Nanobody substitutions against a nuclear transport factor 2 family protein

How does a binder cover a surface where oily and charged side chains lie side by side? Burying hydrophobic groups is usually favorable, but stripping water from charges is costly. Our target, a nuclear transport factor 2 family protein from Herbidospora, poses this problem with a site that mixes tryptophan, phenylalanine and proline with glutamate and arginine.

Target sequence: MDFIELTERAWKANREGDASFYDAYLTDDPVAISPWGVETDRAAILRTFAENENPYTRTDQSEHRVVRLSDTSVVHTARVEIDSERGTMVVHATTTMVLDSSGAWRAAVFQITPVA

Starting nanobody: EVQLVESGGGLVQPGGSLTLSCAASGFSVSPYYMAWYRQAPGKKRELVAGINVSGSTVYMDSVKGRFTISRDNAKNSVYLQMNSLRAEDTAVYYCAAAHNFFVITPDDFDYWGQGTLVTVSS

Folding the sequences together gives this model.
């Protein structure tokens, strides 16, 4: 699996508001973490990624790292520059992915840390 | 028409209490991250408190233990209970809503109220 490619597809789906991608990509009990705290409501997490009132126009990943925890679990990290009509923000994003029984890699935990 | 309307502001003595309300119309608050911001004259608008969809809360350090944010999705409203008020809490208080947990600055919010004035003085 090319995990960098998978996260590129995920950010593209975010920019495009592709709810079907995220509904398949998120696990059944996902966790999203930001400076606002921990979000565990799956519908709220799906809305964050797929139903943007302020759509992102650019999401540039760099500084990729892939940490293999097991044959079925991986952590990807990257620096992400995000543009929208409201300006630019930079975060470090961490995605914990697990291999499900169908052979698909799914996002279980997503976390951001603002860079500045 | 989407609106956030704050109420409950006023003049209060130091050490007093006040409850701010934010009523939403034209949309449901339940899927939204909700926040209270405040702005004193000549200062930047600053985050006071935030509450996510699951009910997790964040507070600025100077209000922790004194202020409590809550939401009532059935009444389509968000509240800020302010206790042990100090002169430095004097500001216009704004309610704000965002659909995105990447909210870092005031510019990241989708909807804003018009504000309610809180004055803390003897």
């Amino acid at each position: 699996m090319d995990f960098i490619e998978l996260t590129e597809r995920a950010w593209k789906a975010n920019r495009e508001g592709d709810a079907s991608f995220y509904d398949a990509y998120l696990t059944d009990d996902p966790v999203a973490i930001s400076p606002w705290g921990v979000e565990t409501d799956r519908a709220a997490i799906l809305r964050t990624f797929a139903e943007n009132e302020n759509p992102y126009t650019r999401t540039d990943q760099s500084e990729h790292r892939v940490v293999r925890l097991s044959d079925t679990s991986v952590v990807h990290t990257a620096r992400v520059e995000i543009d929208s009509e409201r300006g630019t923000m930079v975060v470090h994003a961490t995605t914990t992915m697990v291999l499900d029984s169908s052979g698909a890699w799914r996002a279980a935990v997503f976390q951001i840390t603002p860079v500045a | 028409e989407v609106q956030l309307v704050e109420s409950g502001g006023g003049l209060v003595q130091p050490g007093g209490s006040l409850t701010l309300s934010c009523a939403a119309s034209g949309f449901s608050v339940s899927p939204y991250y909700m926040a209270w911001y405040r702005q004193a004259p000549g200062k930047k608008r600053e985050l006071v408190a935030g509450i996510n969809v699951s009910g997790s809360t964040v507070y600025m350090d100077s209000v922790k233990g004194r202020f409590t944010i809550s939401r009532d999705n059935a009444k389509n409203s968000v509240y800020l209970q302010m206790n042990s008020l100090r002169a430095e809490d004097t500001a216009v208080y704004y309610c704000a809503a965002a659909h995105n947990f990447f909210v870092i600055t005031p510019d990241d919010f989708d909807y804003w109220g018009q504000g309610t004035l809180v004055t803390v003085s003897s």

All structures and binding outcomes here are computational estimates, and none has been measured. Numbering runs sequentially along each chain, without an antibody scheme. Substitutions are always in the nanobody, whose binding loops are CDR1, CDR2 and CDR3. Each mutant is compared with the baseline, the best design so far, and its substitutions carry forward only if it ranks higher.

Q: Val58 in CDR2 rests against target Trp36, and the backbone of Asp108 in CDR3 hydrogen-bonds to target Arg86. What do Val58Lys and Asp108Glu do together?

A: Predicted binding is reduced. The mutant cannot be placed reliably on the target, so its contacts are unknown. A charge may be a poor replacement for valine's hydrophobic surface, but the two effects are not separated.

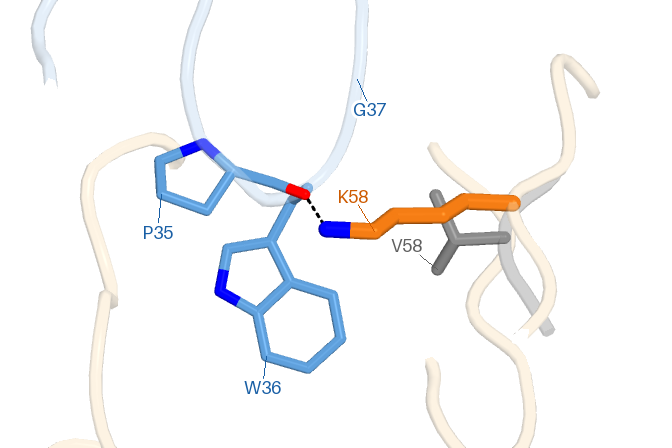
Val58Lys near target Pro35, Trp36 and Gly37, with the old side chain gray, the new one orange and target residues blue. Only one of the repeated predictions is pictured each time, with dashes for its possible hydrogen bonds; a bond that most other predictions lack is treated as absent in the text.

Q: Tyr32 in CDR1 only grazes target Glu53. Does Tyr32Asp matter?

A: It is predicted to impair binding. No dependable structure emerges, though repulsion between the new carboxylate and the target's glutamate is a plausible cause.

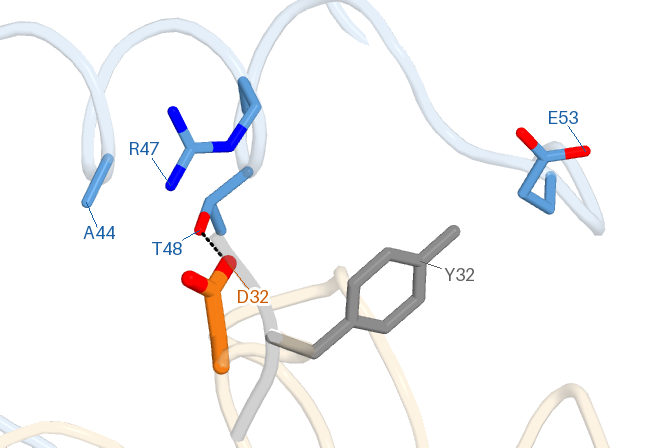
Tyr32Asp with target Arg47, Thr48 and Glu53.

Q: Asn52 in CDR2 hydrogen-bonds to the target's Glu39 and Val38 backbone, and binder Asp108 bonds through its backbone to target Arg86. How does Asn52Ile with Asp108Glu fare?

A: Predicted binding is improved, and this mutant becomes the baseline. Ile52 lies against target Trp36 and Glu39, Glu108 keeps the backbone bond, and binder Tyr33 leaves that tryptophan to hydrogen-bond with target Glu39. Covering the ring while the glutamate finds another partner may explain the gain, though neither substitution is tested alone.

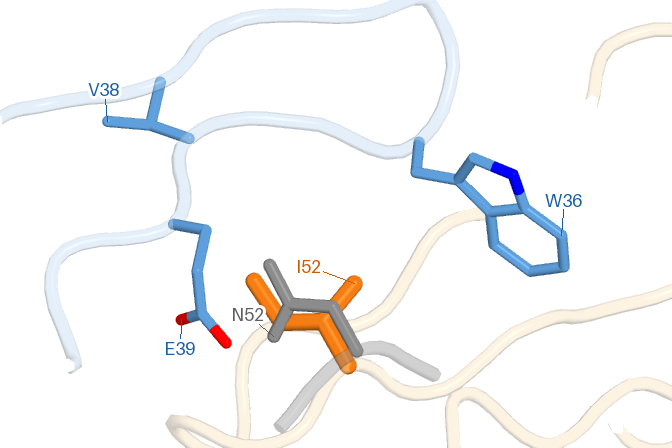
Asn52Ile with target Trp36, Val38 and Glu39.

Q: Tyr33 in CDR1 now both touches and hydrogen-bonds to target Glu39. What happens with Tyr33Ser?

A: The mutant is predicted to bind far worse, and its position on the target is uncertain. Serine keeps a hydroxyl but is probably too small to replace the ring's packing surface.

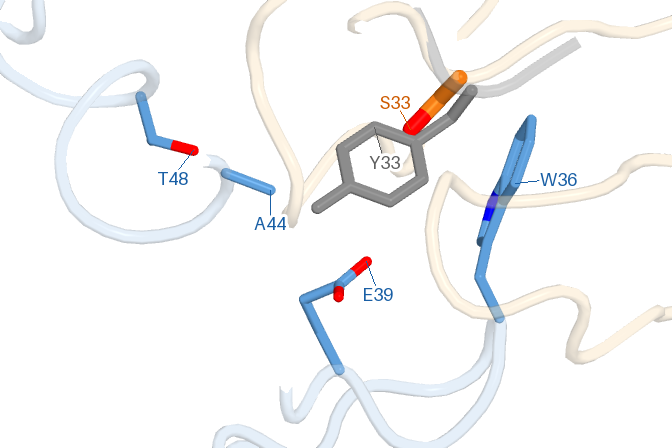
Tyr33Ser with target Trp36, Glu39 and Thr48.

Q: Binder Val58 contacts target Trp36, while Ile104 in CDR3 meets target Met89 and Pro114. What about Val58Lys with Ile104Leu?

A: The pair is predicted to be damaging. Leu104 adds target Pro35 to its contacts, but Lys58 trades tryptophan packing for a hydrogen bond to that proline's backbone, and binder Tyr33 loses target Glu39. Both mutants containing Lys58 rank lower, which casts suspicion on the lysine.

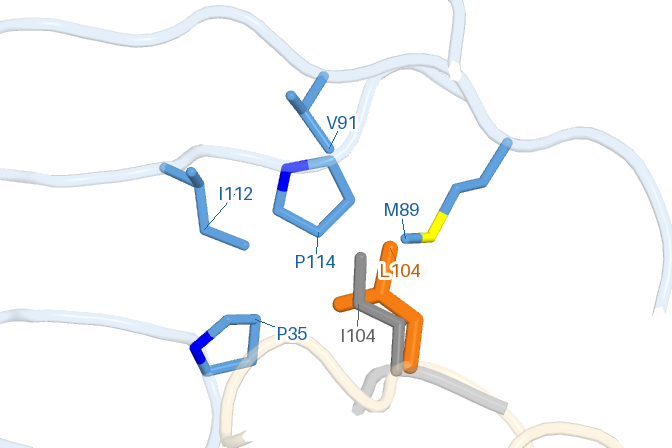
Ile104Leu with target Pro35, Met89 and Pro114.

Q: His99 in CDR3 lies among target Arg47, Glu51 and Glu53, hydrogen-bonding to the Glu51 backbone. What does His99Leu do?

A: It is predicted to improve binding and joins the baseline. Leu99 touches target Glu53 and bonds through its backbone to target Thr48, while binder Ile104 gains contact with target Pro35. Charged residues have carbon stems too, and leucine may fit against these better than histidine does.

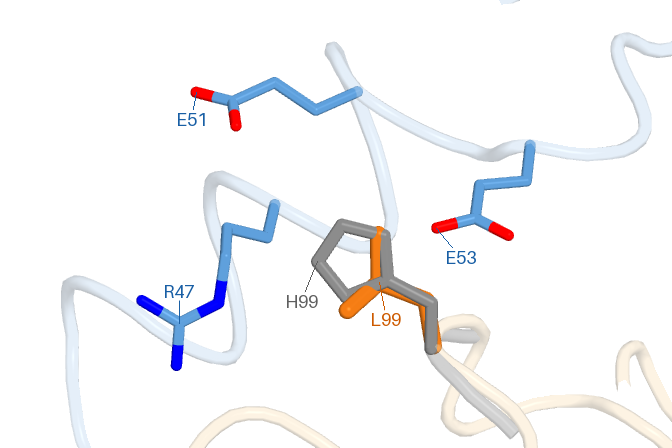
His99Leu with target Arg47, Glu51 and Glu53.

Q: Binder Tyr32 now hydrogen-bonds to target Glu53. Val53 in CDR2 nestles against target Asp41 and Ala44, its backbone bonded to target Glu39. What follows from Tyr32Phe with Val53Leu?

A: Predicted binding is greatly reduced. Phe32, lacking the hydroxyl, lies against target Glu39 and Thr48 instead, and Leu53 loses the backbone bond and makes only glancing contact. Either lost hydrogen bond could contribute.

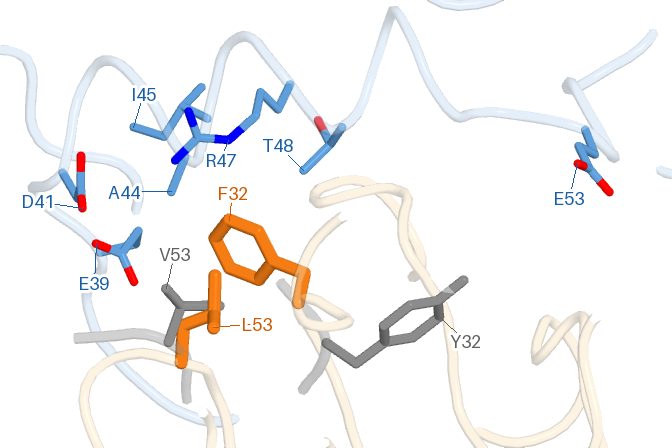
Val53Leu and Tyr32Phe with target Glu39, Asp41, Ala44 and Glu53.

Q: Pro31 in CDR1 leans on target Arg47, and Ser54 in CDR2 bonds to target Glu39 through both backbone and side chain. How do Pro31Leu and Ser54Pro fare?

A: Together they are predicted to be very damaging, and no reliable complex results. Proline has neither a backbone NH nor a hydroxyl to offer the glutamate, making Ser54Pro the likelier cause.

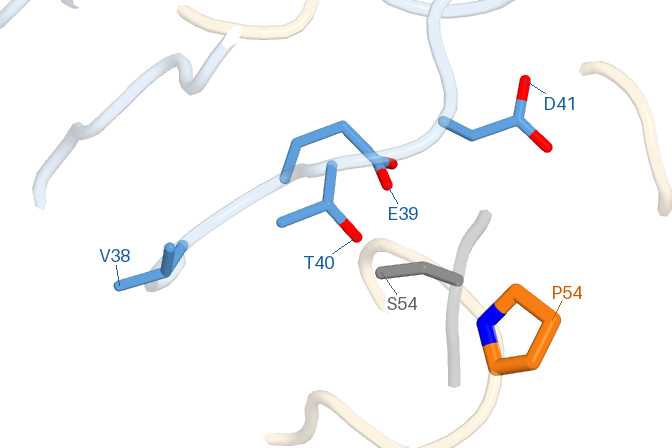
Ser54Pro, laid onto the earlier design's pose, with target Val38, Glu39, Thr40 and Asp41.

Q: Binder Pro31 still sits against target Arg47, on a helix. What does Pro31Tyr do alone?

A: Predicted binding is essentially unchanged, so proline stays. Tyr31 touches the same arginine, and a few CDR3 contacts shift. The position seems to accept quite different shapes.

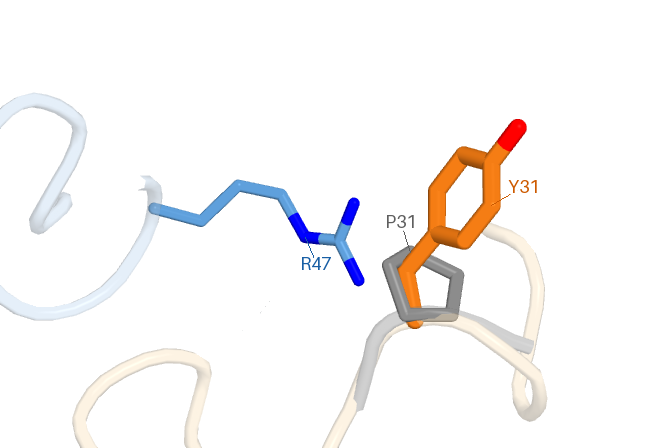
Pro31Tyr with target Arg47.

Q: Phe109 in CDR3 lies against target Trp36. What is the effect of Phe109Met?

A: This mutant is predicted to bind worse. Met109 still reaches the tryptophan, but the neighbors rearrange: binder Val58 loses that ring, and binder Tyr33 gains it while switching its hydrogen bond from target Glu39 to Thr48. A rigid aromatic side chain may organize this cluster better than a flexible one.

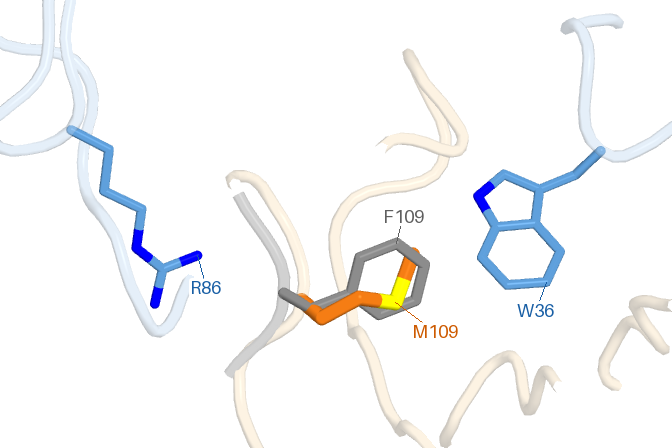
Phe109Met with target Trp36 and Arg86.

Q: Met34 in CDR1 has only marginal contact with target Trp36. Does Met34Leu matter?

A: It is predicted to be tolerated, without a gain, and is not kept. Leu34 is just as peripheral, so the interface probably feels little of the exchange.

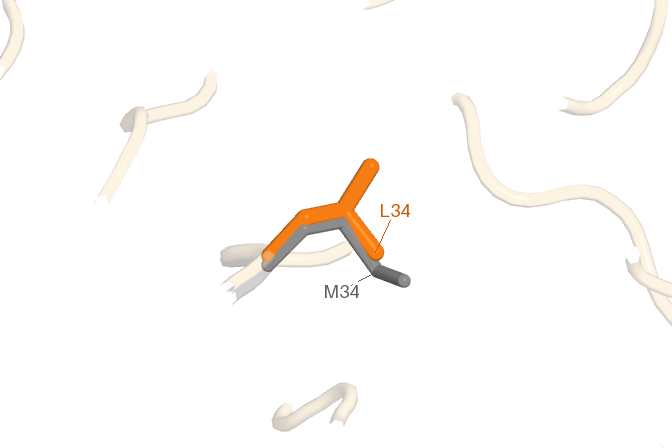
Met34Leu, with no target residue close enough to draw.

Q: Binder Val53 contacts target Glu39, Asp41 and Ala44. Phe101 in CDR3 lies along much of the target stretch from Ala32 to Glu39, with backbone bonds to target Ser34 and Thr48. What about Val53Asn with Phe101Leu?

A: The pair is predicted to impair binding severely, leaving no trustworthy structure. Leucine may underfill the ring's space, and asparagine may pack less well than valine, but their shares are unknown.

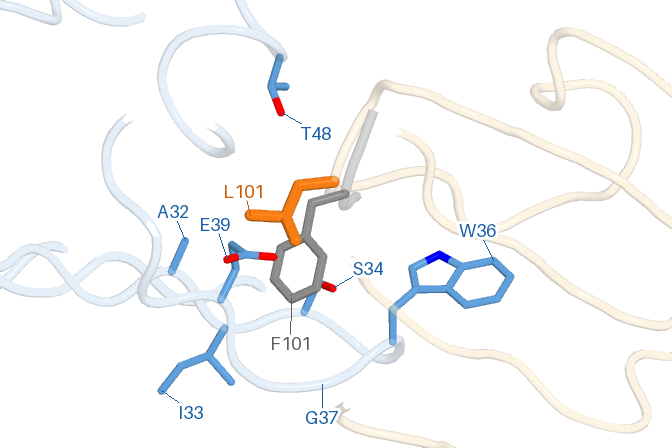
Phe101Leu with target Ala32, Ser34, Trp36, Glu39 and Thr48.

Q: Gly50 in CDR2 just brushes target Trp36, and binder Val53 sits against target Asp41 and Ala44. How does Gly50Pro with Val53Tyr compare?

A: Predicted binding is sharply reduced. Pro50 meets the tryptophan and Tyr53 touches target Glu39, Asp41 and Ala44, but the backbone bond to that glutamate is gone. Proline may strain the backbone, or tyrosine's bulk may displace the loop.

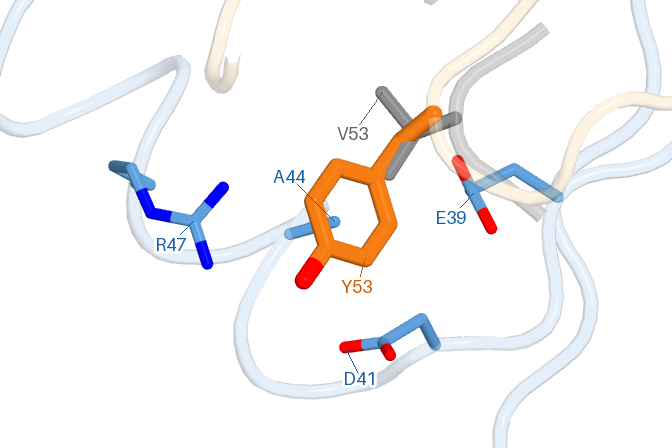
Val53Tyr with target Glu39, Asp41, Ala44 and Arg47.

Q: Binder Pro31 touches target Arg47, and binder Ile104 now touches target Pro35 and Pro114. What do Pro31Arg and Ile104Leu do?

A: They are predicted to be advantageous, and both enter the baseline. Leu104 spans target Pro35, Met89, Ile112 and Pro114, while Arg31 rests against target Arg47 despite their like charges. Fuller coverage of the hydrophobic patch is a plausible reason, although leucine's contribution is not isolated.

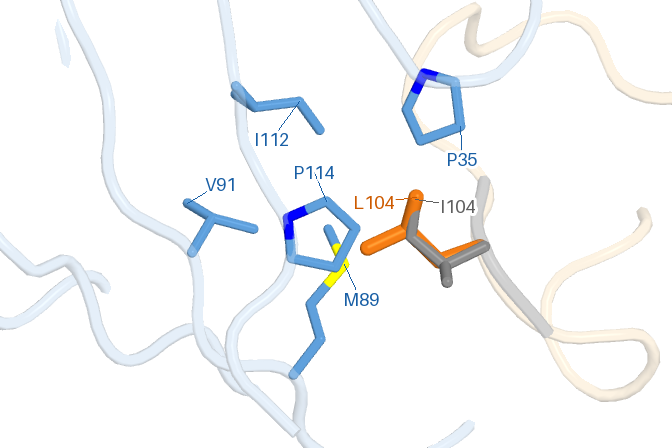
Ile104Leu with target Pro35, Met89, Ile112 and Pro114.

Q: In CDR3, Asn100 touches target Asn52 and hydrogen-bonds to target Tyr56, while Val103 holds target Trp36 by packing and a backbone bond. What happens with Asn100Trp and Val103Tyr?

A: The mutant is predicted to bind much worse. Trp100 keeps the old partners and adds target Thr48. Tyr103 keeps its backbone bond and bonds to target Asn52, but stops packing against the tryptophan. Binder Tyr32 and Phe109 each lose a hydrogen bond, suggesting that the added bulk disturbs the wider interface.

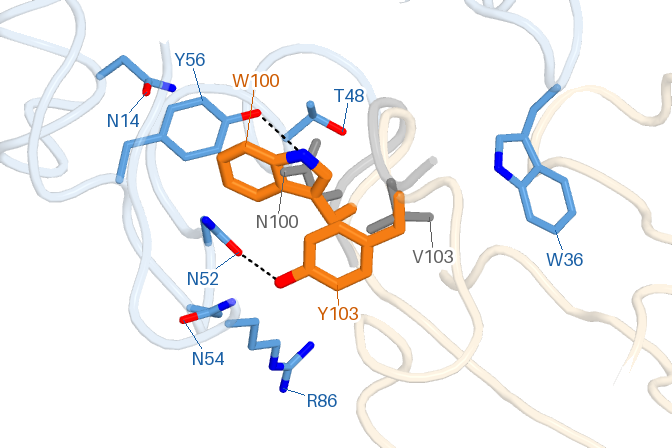
Asn100Trp and Val103Tyr with target Trp36, Thr48, Asn52 and Tyr56.

Q: Binder Tyr33 still contacts and hydrogen-bonds to target Glu39. What does Tyr33Leu do?

A: Predicted binding is improved, and the substitution is kept. Leu33 settles against target Trp36, binder Ile52 gains target Gly37, and binder Ser54 bonds to the target's Val38 backbone. Taken with the serine mutant, this suggests that hydrophobic bulk matters more here than a hydroxyl.

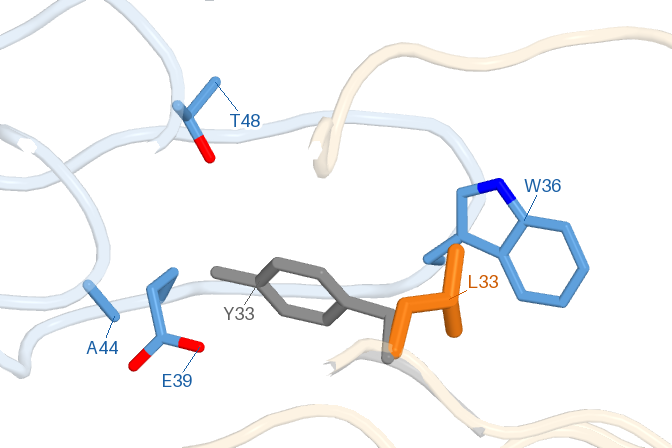
Tyr33Leu with target Trp36, Glu39 and Thr48.

Q: Binder Ile52 rests against target Trp36, Gly37 and Glu39, and binder Leu104 meets target Pro35, Met89 and Pro114. What do Ile52His and Leu104Trp do together?

A: This mutant is predicted to bind far worse, and its contacts cannot be modelled with confidence. Histidine may be too polar to stand in for isoleucine, and tryptophan may be too large for the patch that leucine covers. Either or both could be responsible.

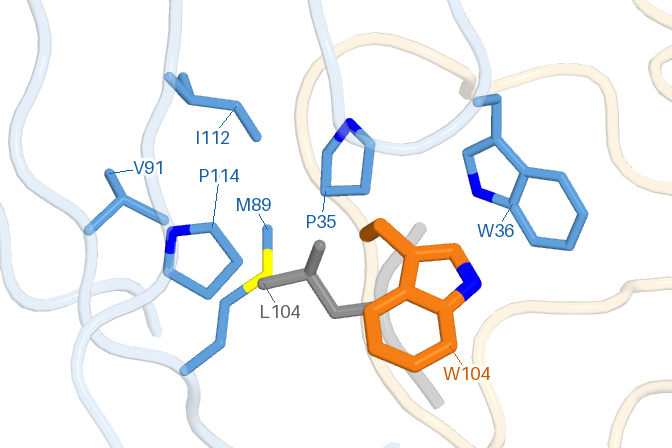
Leu104Trp, laid onto the earlier design's pose, with target Pro35, Met89, Ile112 and Pro114.

Q: Binder Leu99 now lies against target Arg47 and Glu51, with its backbone bonded to target Thr48. How does Leu99Ile compare?

A: Predicted binding is about the same, so leucine remains. Ile99 keeps the backbone bond and touches target Arg47, Asn52 and Glu53. Either branching pattern appears to fit.

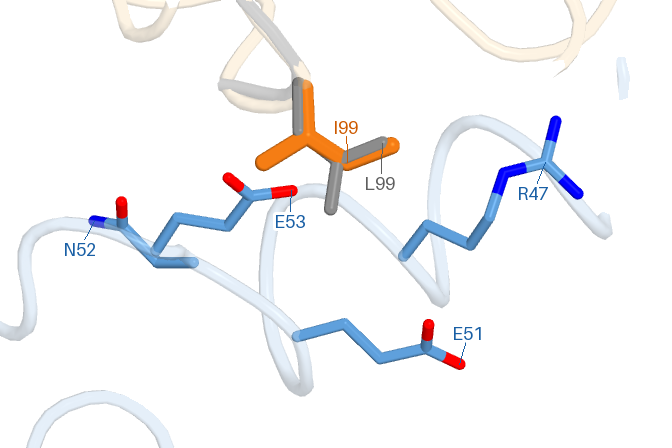
Leu99Ile with target Arg47, Glu51, Asn52 and Glu53.

The best design overall carries Pro31Arg, Tyr33Leu, Asn52Ile, His99Leu, Ile104Leu and Asp108Glu. It is predicted to bind far better than the starting nanobody, and its interface is modelled with confidence.

Final nanobody: EVQLVESGGGLVQPGGSLTLSCAASGFSVSRYLMAWYRQAPGKKRELVAGIIVSGSTVYMDSVKGRFTISRDNAKNSVYLQMNSLRAEDTAVYYCAAALNFFVLTPDEFDYWGQGTLVTVSS

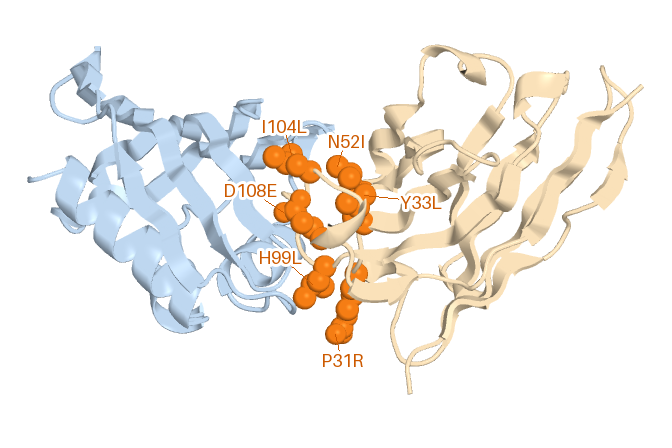
The whole final complex, with the target pale blue, the nanobody pale orange and the side chains that differ from the start as orange spheres.

What, then, does this target want from a binder? The predictions favor a hydrophobic collar around target Trp36, formed by binder residues that include Leu33, Ile52, Val58, Val103 and Phe109. Leucine outranks tyrosine at 33, where serine does far worse, and phenylalanine outranks methionine at 109. In CDR3, Phe101 lies along the target stretch from Ala32 to Glu39, Phe102, which is never varied, meets target Phe49, Phe110 and Ile112, and the medium-sized Leu104 covers target Pro35, Met89 and Pro114. A branched aliphatic side chain also suits binder position 99, despite its charged surroundings.

The favored design also gives the target's charges polar partners. Binder Ser54 and the Val53 backbone hydrogen-bond to target Glu39, binder Tyr32 bonds to target Glu53, and binder Asp110 forms a salt bridge with target Arg86. Binder positions 31 and 34 appear more permissive.

The predictions argue against aspartate at binder position 32 and, less directly, lysine at 58. They also disfavor mutants with proline at 50 or 54, histidine at 52, a replacement for Val53, leucine at 101, or large aromatic rings at 100, 103 and 104. These last substitutions are tested only in pairs, so the case against any one of them is tentative.